A tryptophan, the bulkiest of the amino acids, sat in a helix of the target, with loops and strands nearby. The target was a HotDog ACOT-type domain-containing protein from Chromatiaceae, possibly just one domain of it, and the binder was a nanobody of 118 residues. All structures and effects on binding here came from computation, so they were informed guesses and not measurements.

Target sequence: MSDRPTDQPTVQPSDQPSDHPSPIDQPLTASPEKLHAWQLALRVFAAPADTNPYGDIFGGWLLSQADIAAATVAVARAQGRVATVAIQSFQFLAPVQVGDLVDLYARLQASGKRSVTVDVSIWARRASKPGQTREVAQGRLVFVAVDAEGKSRRLPPLADAPIDPLAEPL

Starting nanobody: QVQLVESGGGLVQAGGSLRLSCAASGSTVSTLNVGWYRQAPGKERELVAAILGFSGATYYADSVKGRFTISRDNAKNTVYLQMNSLKPEDTAVYYCAAGFPFSGNLYWGQGTQVTVSS

Predicted structure:
């Protein structure tokens, strides 16, 4: 569920006529409005099959996928490297089974001076039953922007507070 | 092939502490997602804590937050679960589980019994 209505249409670098997805569509260059909206950040099969007698996917695998999915939004907001600080909350709502197609949605929830908070919403469907999806997990992860040495750094300005990203890049 | 061996279970009085160990072999523990599950008789197993491979981020179930701490010692290739302020409802078989972040391979330990008496 999005916290903000989509309110600005101006897109400068992607005006080129192209049917092919471009690098501009990468989360690193996404507009502030797109970051706050739910984005499909990761789509993955819950595979390979394992020897788990319960038939369920290891919750640690799902947590790892959530970390990766949320990081794509955090990297775009931080315009660079991030490190995961915390899984602030995470709820397992339904089991994920081997062979499920898992969609992981992520959105920017908030930014601090150096930190990025990202929501995730995770959905699964049986590959054999397309169109029957259910939410299997939801969570909130906190990242910190880091430099090449792994030390925390300030986030660049985010233009969604008062103005659009017409400003020059940092 | 990854192998996991749990230890440190036992009988403890309510309010007490135990530390579980999960010694890994066949892979470096720092590259694995490692979790602790527990299963009480007649109940489904639940994930109570996890530490993610590359990021080192930790997860705790609400029922254990503030009481349990997961950590890893890369030199000993071991993951620990420090369990403090134990309650009778923490009584279960505790299983170490691990998998690679980029695959669905899943490895389990044999389990260690934790019994909390009131």
């Amino acid at each position: 569920m999005s916290d903000r209505p989509t309110d600005q249409p101006t897109v400068q670098p992607s005006d080129q006529p192209s049917d092919h997805p471009s690098p501009i569509d990468q989360p690193l260059t996404a507009s502030p409005e797109k970051l706050h909206a739910w984005q499909l950040a990761l789509r993955v099969f819950a595979a390979p099959a394992d020897t788990n007698p319960y038939g369920d996917i290891f919750g640690g695998w799902l947590l790892s996928q959530a970390d990766i999915a949320a990081a794509t939004v955090a990297v775009a907001r931080a315009q660079g490297r991030v490190a995961t600080v915390a899984i602030q909350s995470f709820q397992f709502l339904a089991p994920v089974q081997v062979g499920d197609l898992v969609d992981l949605y992520a959105r920017l929830q908030a930014s601090g001076k150096r930190s990025v908070t990202v929501d995730v919403s995770i959905w699964a469907r049986r590959a054999s039953k397309p169109g029957q999806t259910r939410e299997v997990a939801q969570g909130r992860l906190v990242f910190v922007a880091v430099d090449a040495e792994g030390k925390s750094r300030r986030l660049p300005p985010l233009a969604d507070a008062p103005i659009d990203p017409l400003a020059e890049p940092l | 092939q990854v192998q996991l061996v749990e230890s440190g279970g036992g009988l403890v009085q309510a309010g007490g502490s135990l530390r579980l160990s999960c010694a890994a072999s066949g892979s470096t523990v720092s590259t694995l997602n490692v979790g602790w599950y527990r299963q009480a008789p007649g109940k489904e197993r639940e994930l109570v804590a996890a530490i993610l491979g590359f990021s080192g981020a930790t997860y705790y179930a609400d029922s254990v937050k503030g009481r349990f701490t997961i950590s890893r010692d890369n030199a000993k290739n071991t993951v620990y679960l420090q369990m403090n302020s134990l309650k009778p409802e923490d009584t279960a078989v505790y299983y170490c589980a691990a998998g690679f972040p980029f695959s669905g391979n899943l490895y389990w330990g044999q389990g260690t019994q934790v019994t909390v008496s009131s």

Residues were numbered sequentially along each chain, without an antibody numbering scheme, and every substitution was made in the binder. The starting design had no reliable placement on the target.

The first variant combined Thr58→Ile in CDR2 with Pro101→Ser and Asn105→Ser in CDR3. In simulations of the complex it bound far more favorably than the start, and it became the best design so far. Ser101 hydrogen-bonded to the target's helical Ser64 and made a backbone hydrogen bond to Gln65. Ile58 only grazed target Ile87, as Ser105 did target Pro48 and Ala49. Replacing proline frees a backbone NH and loosens a loop, which may have helped, but no substitution could be credited alone.

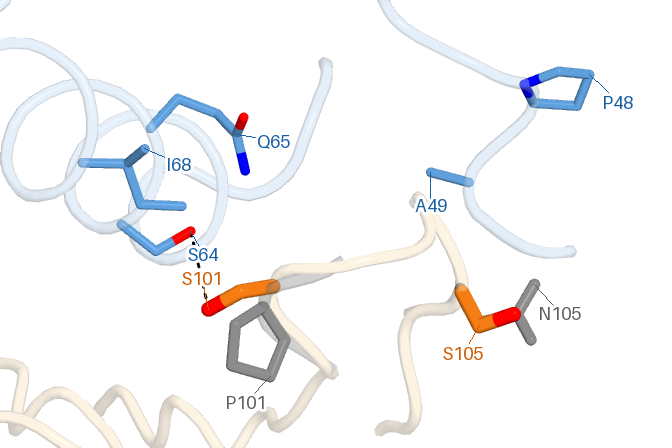
Pro101→Ser and Asn105→Ser near target Pro48, Ala49, Ser64 and Gln65, with old side chains gray, new ones orange and target residues blue. In every panel, a dashed line is a polar contact in that particular model; the text goes by what most predictions agree on, which may be fewer bonds.

Leu52→Tyr and Tyr59→Lys in CDR2, with Leu106→Ser in CDR3, were predicted to be far worse than the best design so far, and no dependable pose remained. Leu52 had rested on target Leu63, Ser64 and Asp67, Tyr59 on Leu63, Phe90 and Phe92, and Leu106 on Phe58. A charged lysine seemed ill suited to the hydrophobic patch under position 59, though the blame could not be divided.

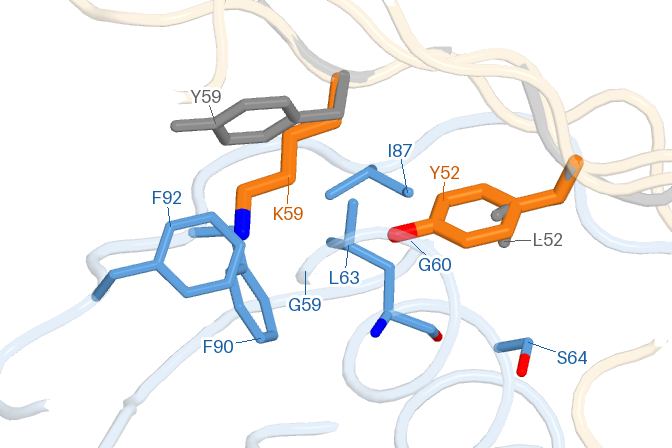
Superposed view of Leu52→Tyr and Tyr59→Lys near target Leu63, Ser64, Phe90 and Phe92.

The CDR3 variant Ser101→Asn, Ser103→Thr and Leu106→Asp would probably bind much less strongly, according to the prediction. The pose shifted, and Asn101 merely brushed target Asp67 and Thr84, without serine's hydrogen bonds to the helix. Position 103 traded a faint contact with target Trp61 for one with Ser64. Asp106 made no lasting contact, perhaps because a carboxylate is a poor partner for the ring of target Phe58.

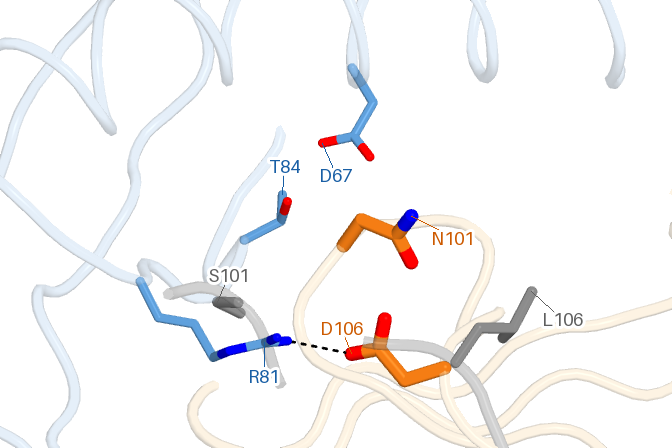
Superposed view of Leu106→Asp and Ser101→Asn with target Asp67, Arg81 and Thr84.

With Leu52→Phe, Ser105→Lys and Leu106→Asp, the simulated complex was far less favorable than that of the best design so far. The binder could not be placed reliably. Both aromatic replacements for Leu52 had now accompanied this result, hinting at limited room against the target helix. However, a long lysine beside target Pro48 and Ala49, or the aspartate that replaced leucine on Phe58, could also have been responsible.

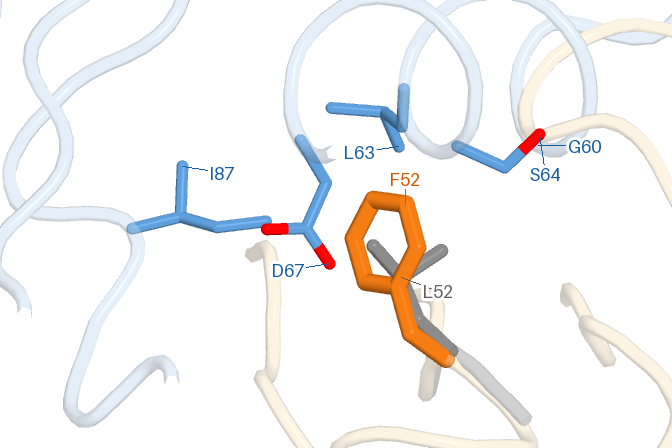
Superposed view of Leu52→Phe near target Leu63, Ser64, Asp67 and Ile87.

Tyr59→Trp, alone in CDR2, was predicted to be better and was carried forward. Tryptophan kept tyrosine's packing on target Leu63, Phe90 and Phe92, reached Ile87 as well, and hydrogen-bonded to the backbone of Phe90. An indole offers a broad nonpolar face together with an NH donor, which plausibly suited a hydrophobic patch beside an accessible strand backbone. Elsewhere, binder Leu106 gained packing on target Asn52.

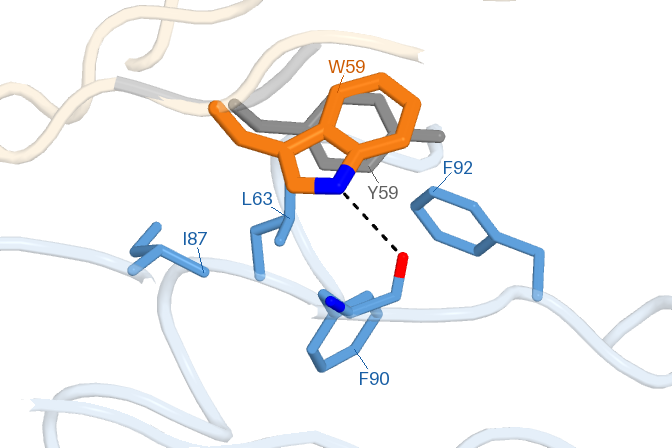
Tyr59→Trp among target Leu63, Ile87, Phe90 and Phe92.

The CDR3 variant Gly104→Arg was expected to bind much less strongly. Glycine had lain lightly against target Ala47, Ala49, Asp50 and Trp61, whereas arginine packed on Ala46, Ala47 and Trp61 and hydrogen-bonded to the backbone of Phe45. These added contacts did not explain the loss. Possibly the loop needed a backbone shape or a close approach that glycine alone allowed.

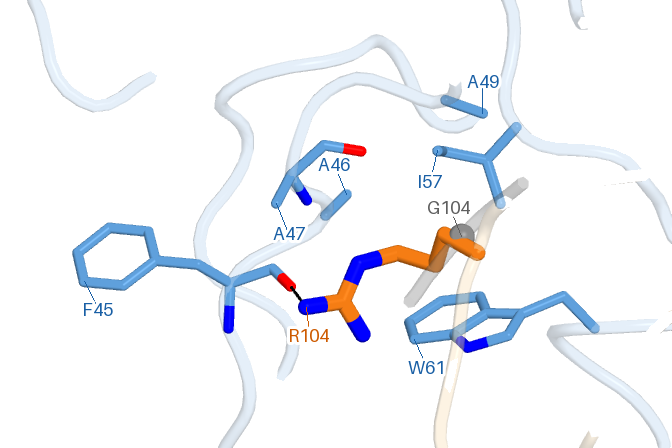
Gly104→Arg near target Phe45, Ala46, Ala47 and Trp61.

Asn33→Ser in CDR1, with Ala97→Leu and Ser101→Ile in CDR3, bound far less favorably in simulation. Position 33 kept its hydrogen bond to target Ser64, Leu97 pressed more closely on Phe58 than alanine had, and binder Leu52 gained contact with Ile87. Ile101 retained the backbone bond to target Gln65, but lost the one to Trp61 and only packed against Ser64. Binder Leu106 also left target Asn52. The extra packing apparently could not make up for these losses.

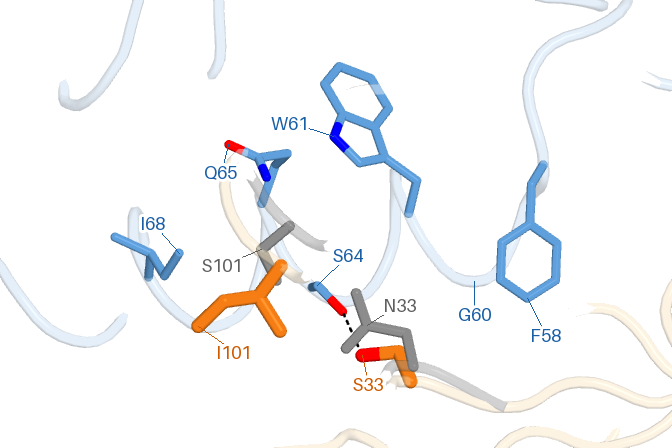
Ser101→Ile and Asn33→Ser near target Trp61, Ser64 and Gln65.

Gly99→Leu in CDR3 was computed to be far worse than the best design so far. Glycine had just touched target Phe58, and with leucine there was no trustworthy pose. A residue with little contact can still matter: this one probably gave the loop the room or flexibility it needed.

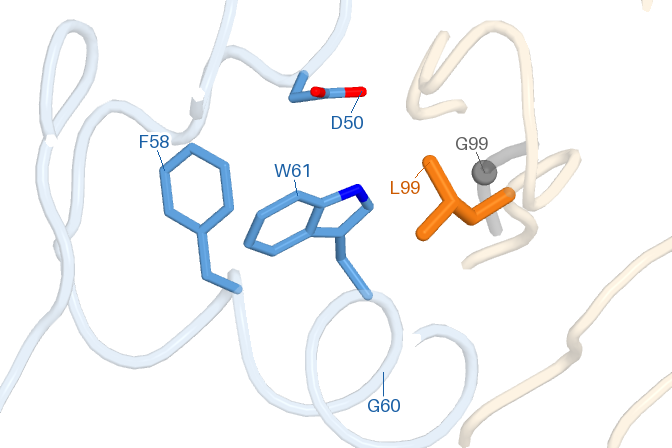
Gly99→Leu near target Asp50, Phe58, Gly60 and Trp61.

The variant Ile58→Thr, Trp59→Tyr and Leu106→Gly would probably bind much less strongly, as modelled. It took a different pose, in which Thr58 and Gly106 held no consistent contact. Tyr59 packed on target Ile87 and hydrogen-bonded to its backbone, but no longer covered Leu63, Phe90 or Phe92. Shrinking the side chains over that patch and over target Phe58 together may have loosened the binder's hold.

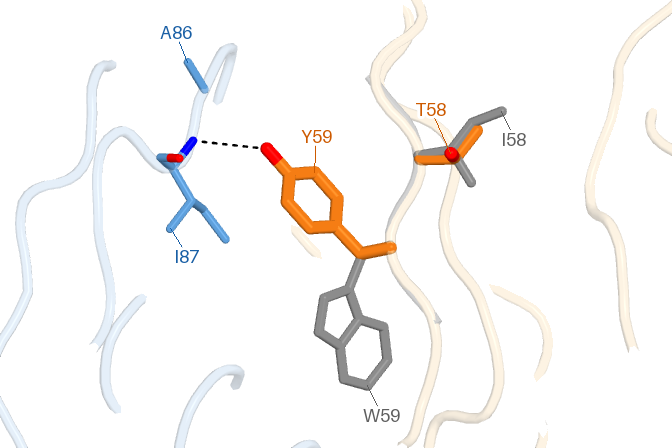
Superposed view of Trp59→Tyr and Ile58→Thr near target Ala86 and Ile87.

In simulations, the CDR3 variant Ser103→Ile bound far less favorably. Serine had grazed target Ala47, and isoleucine grazed both Ala47 and Trp61, while binder Leu106 lost its packing on target Asn52. Such small changes hardly accounted for so large a drop, although a branched, nonpolar side chain may have disturbed the loop.

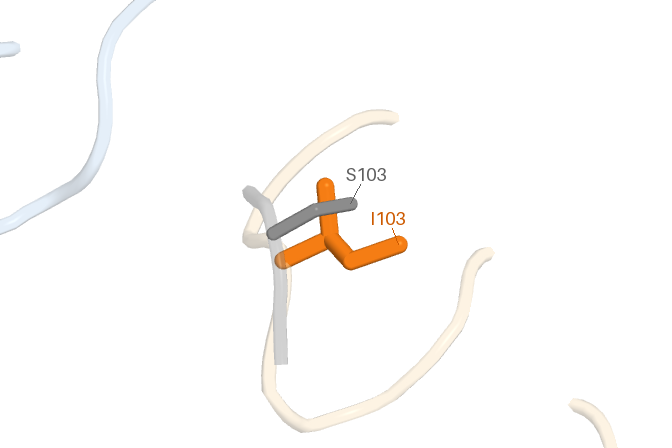
Ser103→Ile, with no target residue near enough to be drawn.

Gly99→Leu, Phe100→Tyr and Ser103→Leu, all in CDR3, gave a far worse prediction, with no reliable pose. The original residues had made only light contact, with target Phe58, Trp61 and Ala47 respectively. Since Gly99→Leu had already produced this result alone, little could be learned about the other two.

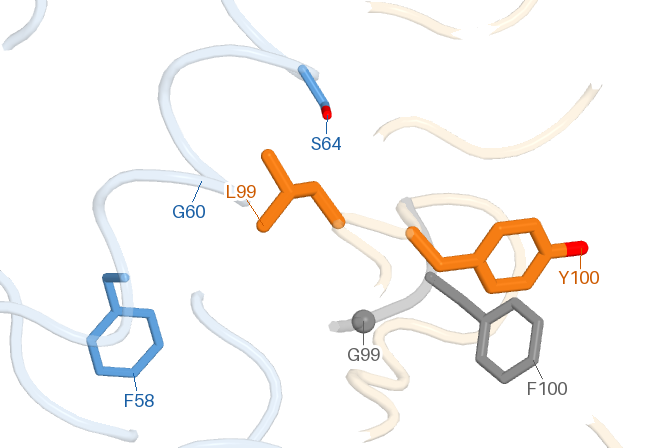
Gly99→Leu and Phe100→Tyr near target Phe58, Gly60 and Ser64.

The Ser101→Leu variant was expected to bind much less strongly. Serine's hydrogen bonds to target Trp61, Ser64 and Gln65 disappeared, and leucine found no stable contact in their place. Binder Ser55 gained packing on target Thr84, while Leu106 left Asn52. This single substitution suggested that nonpolar bulk could not stand in for a small hydrogen-bonding residue against the helix.

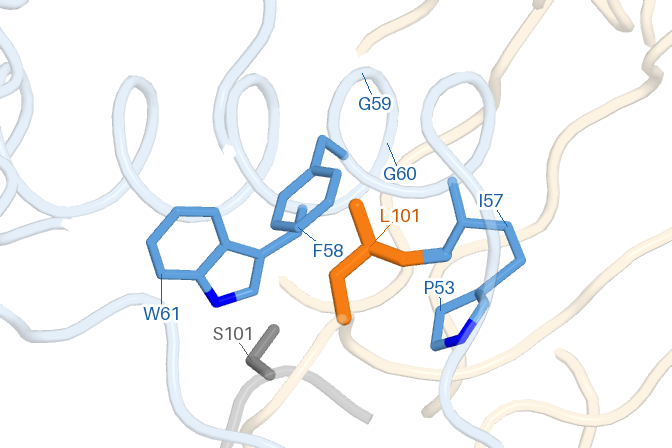
Superposed view of Ser101→Leu with target Ile57, Phe58, Gly60 and Trp61.

With Ser101→Tyr, simulated binding was far less favorable than for the best design so far. Tyrosine kept the backbone bond to target Gln65 and packed on Ile68, but the bonds to Trp61 and Ser64 were gone. A hydroxyl was evidently not enough, presumably because it had to sit close to the backbone, as it does in serine.

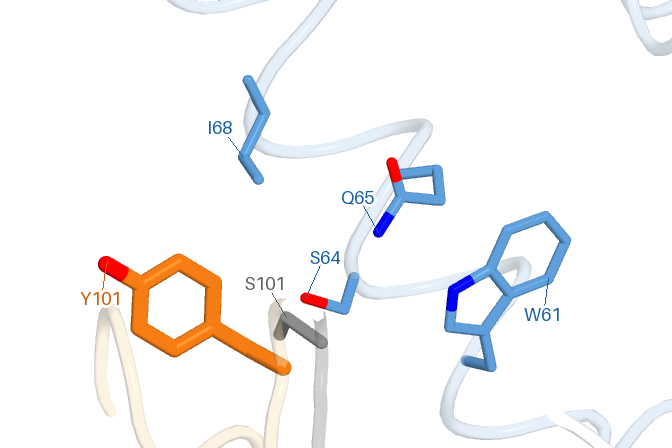
Ser101→Tyr near target Trp61, Ser64, Gln65 and Ile68.

Val34→Glu in CDR1 was predicted to be far worse, leaving the pose unresolved. Valine had only skimmed target Phe58. The side chain at this position usually points into a nanobody's core, so a charge may have upset the binder's own structure more than any contact.

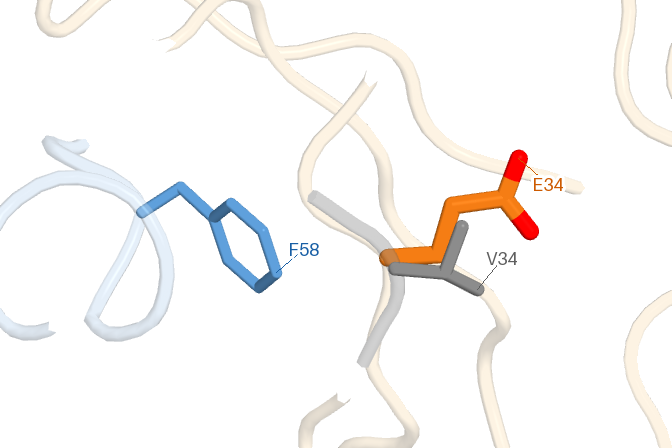
Val34→Glu near target Phe58.

The Leu106→Ser variant would probably bind more strongly, by prediction, and it became the best design so far. Serine still packed on target Phe58 but gave up leucine's contact with Asn52, while the binder's framework Asp62 gained a hydrogen bond to target Gln91. The smaller side chain may have let the binder settle differently. In hindsight, the result pointed to Leu52→Tyr or Tyr59→Lys as the likelier trouble in the earlier variant that had also carried Ser106.

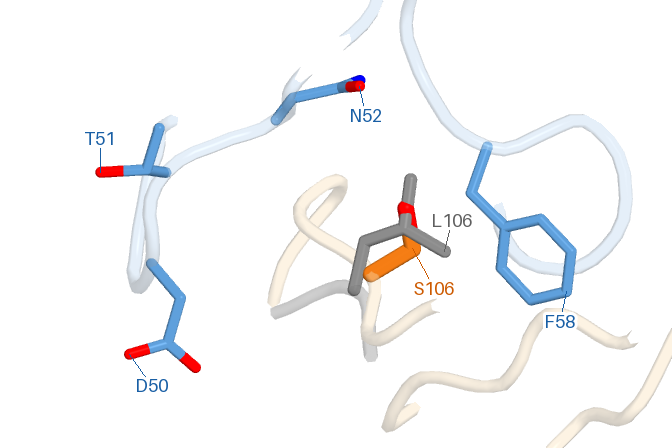
Leu106→Ser near target Asp50, Thr51, Asn52 and Phe58.

Ile58→Thr, Phe100→Arg and Ser106→Ile together bound about as favorably in simulation as the best design so far, which was retained. The contacts scarcely changed: position 58 still brushed target Ile87, position 100 brushed Trp61, and position 106 packed on Phe58. The first two seemed peripheral enough to accept quite different chemistry, although opposing effects could have cancelled.

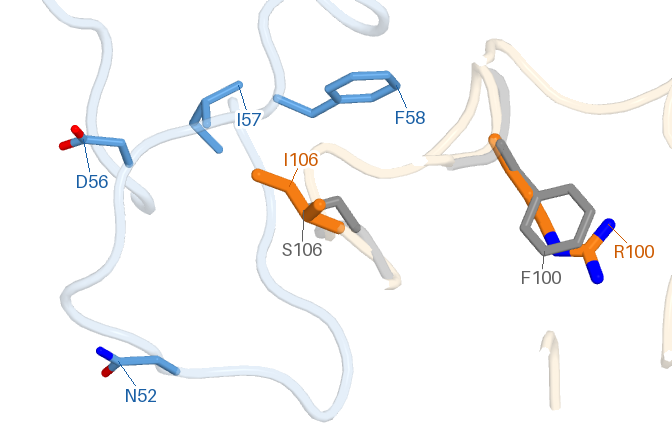
Ser106→Ile and Phe100→Arg with target Asn52, Asp56, Ile57 and Phe58.

Ala97→Gly, Phe100→Tyr and Ser103→Ala in CDR3 were computed to be far worse, and no pose could be trusted. In the best design so far, Ala97 packed on target Phe58, while Ser103 now packed on Ala49 and hydrogen-bonded to the backbone of Ala47 and Ala49. Removing the methyl and the hydroxyl probably mattered more than altering Phe100, which only grazed target Trp61, but these effects were not separated.

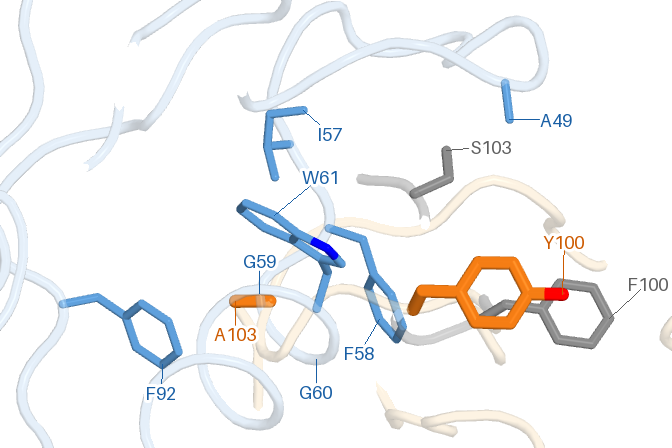
Superposed view of Ser103→Ala and Phe100→Tyr near target Ala49, Phe58 and Trp61.

The variant Ile58→Leu, Phe102→Leu and Ser103→Tyr was expected to bind much less strongly. Leu58 still brushed target Ile87, and position 102 exchanged a light touch on Trp61 for packing on Ile68. Tyr103 lost serine's hold on the target loop at Ala47 and Ala49, plausibly the main cost. Binder Tyr37 gained a hydrogen bond to the backbone of target Gly60, while Asn33 lost its packing on that residue.

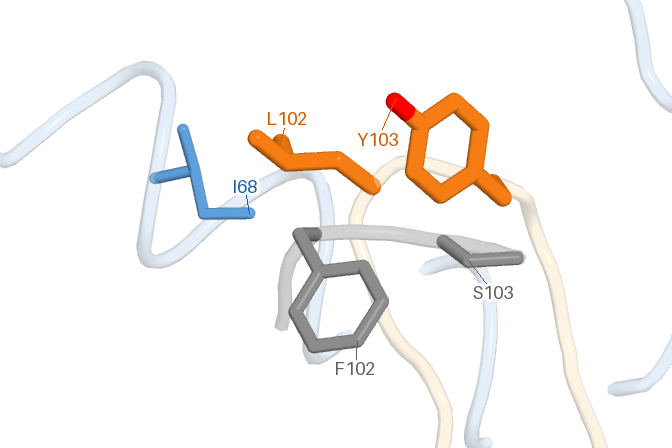
Superposed view of Ser103→Tyr and Phe102→Leu with target Ile68.

The best design overall carried Thr58→Ile, Tyr59→Trp, Pro101→Ser, Asn105→Ser and Leu106→Ser. It was predicted to bind far better than the start, with a confidently modelled interface.

Final nanobody: QVQLVESGGGLVQAGGSLRLSCAASGSTVSTLNVGWYRQAPGKERELVAAILGFSGAIWYADSVKGRFTISRDNAKNTVYLQMNSLKPEDTAVYYCAAGFSFSGSSYWGQGTQVTVSS

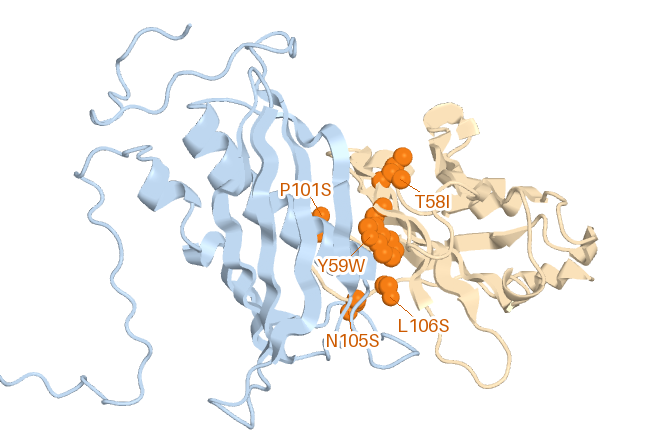
The whole final complex, with the target pale blue, the binder pale orange and side chains that differ from the start as orange spheres.

The predictions favored a large aromatic on the target's hydrophobic patch. Binder Trp59 covered target Leu63, Ile87, Phe90 and Phe92 and hydrogen-bonded to the strand backbone. Around it, binder Leu52 lay on the helix, Ala57 on Thr84 and Ile87, and Leu47 on Gly59 and Phe92, while Ser55 and Asp62 hydrogen-bonded to target Asp67 and Gln91 respectively.

Along CDR3, they favored small residues that could hydrogen-bond at close range. Binder Ser101 engaged target Trp61, Ser64 and Gln65, and Ser103, Gly104 and Ser105 bonded to the loop backbone at Ala47 and Ala49. Gly104 also bonded to the backbone of target Phe58, against which binder Tyr37, Ala97 and Ser106 packed. Positions 58 and 100 appeared more tolerant.

The predictions argued against enlarging binder Gly99, Ser101, Ser103 or Gly104, even where that added contacts, and against glutamate at position 34. Less certainly, since they were tested only in combinations, aromatics at 52, lysine at 59 and aspartate or glycine at 106 were also disfavored.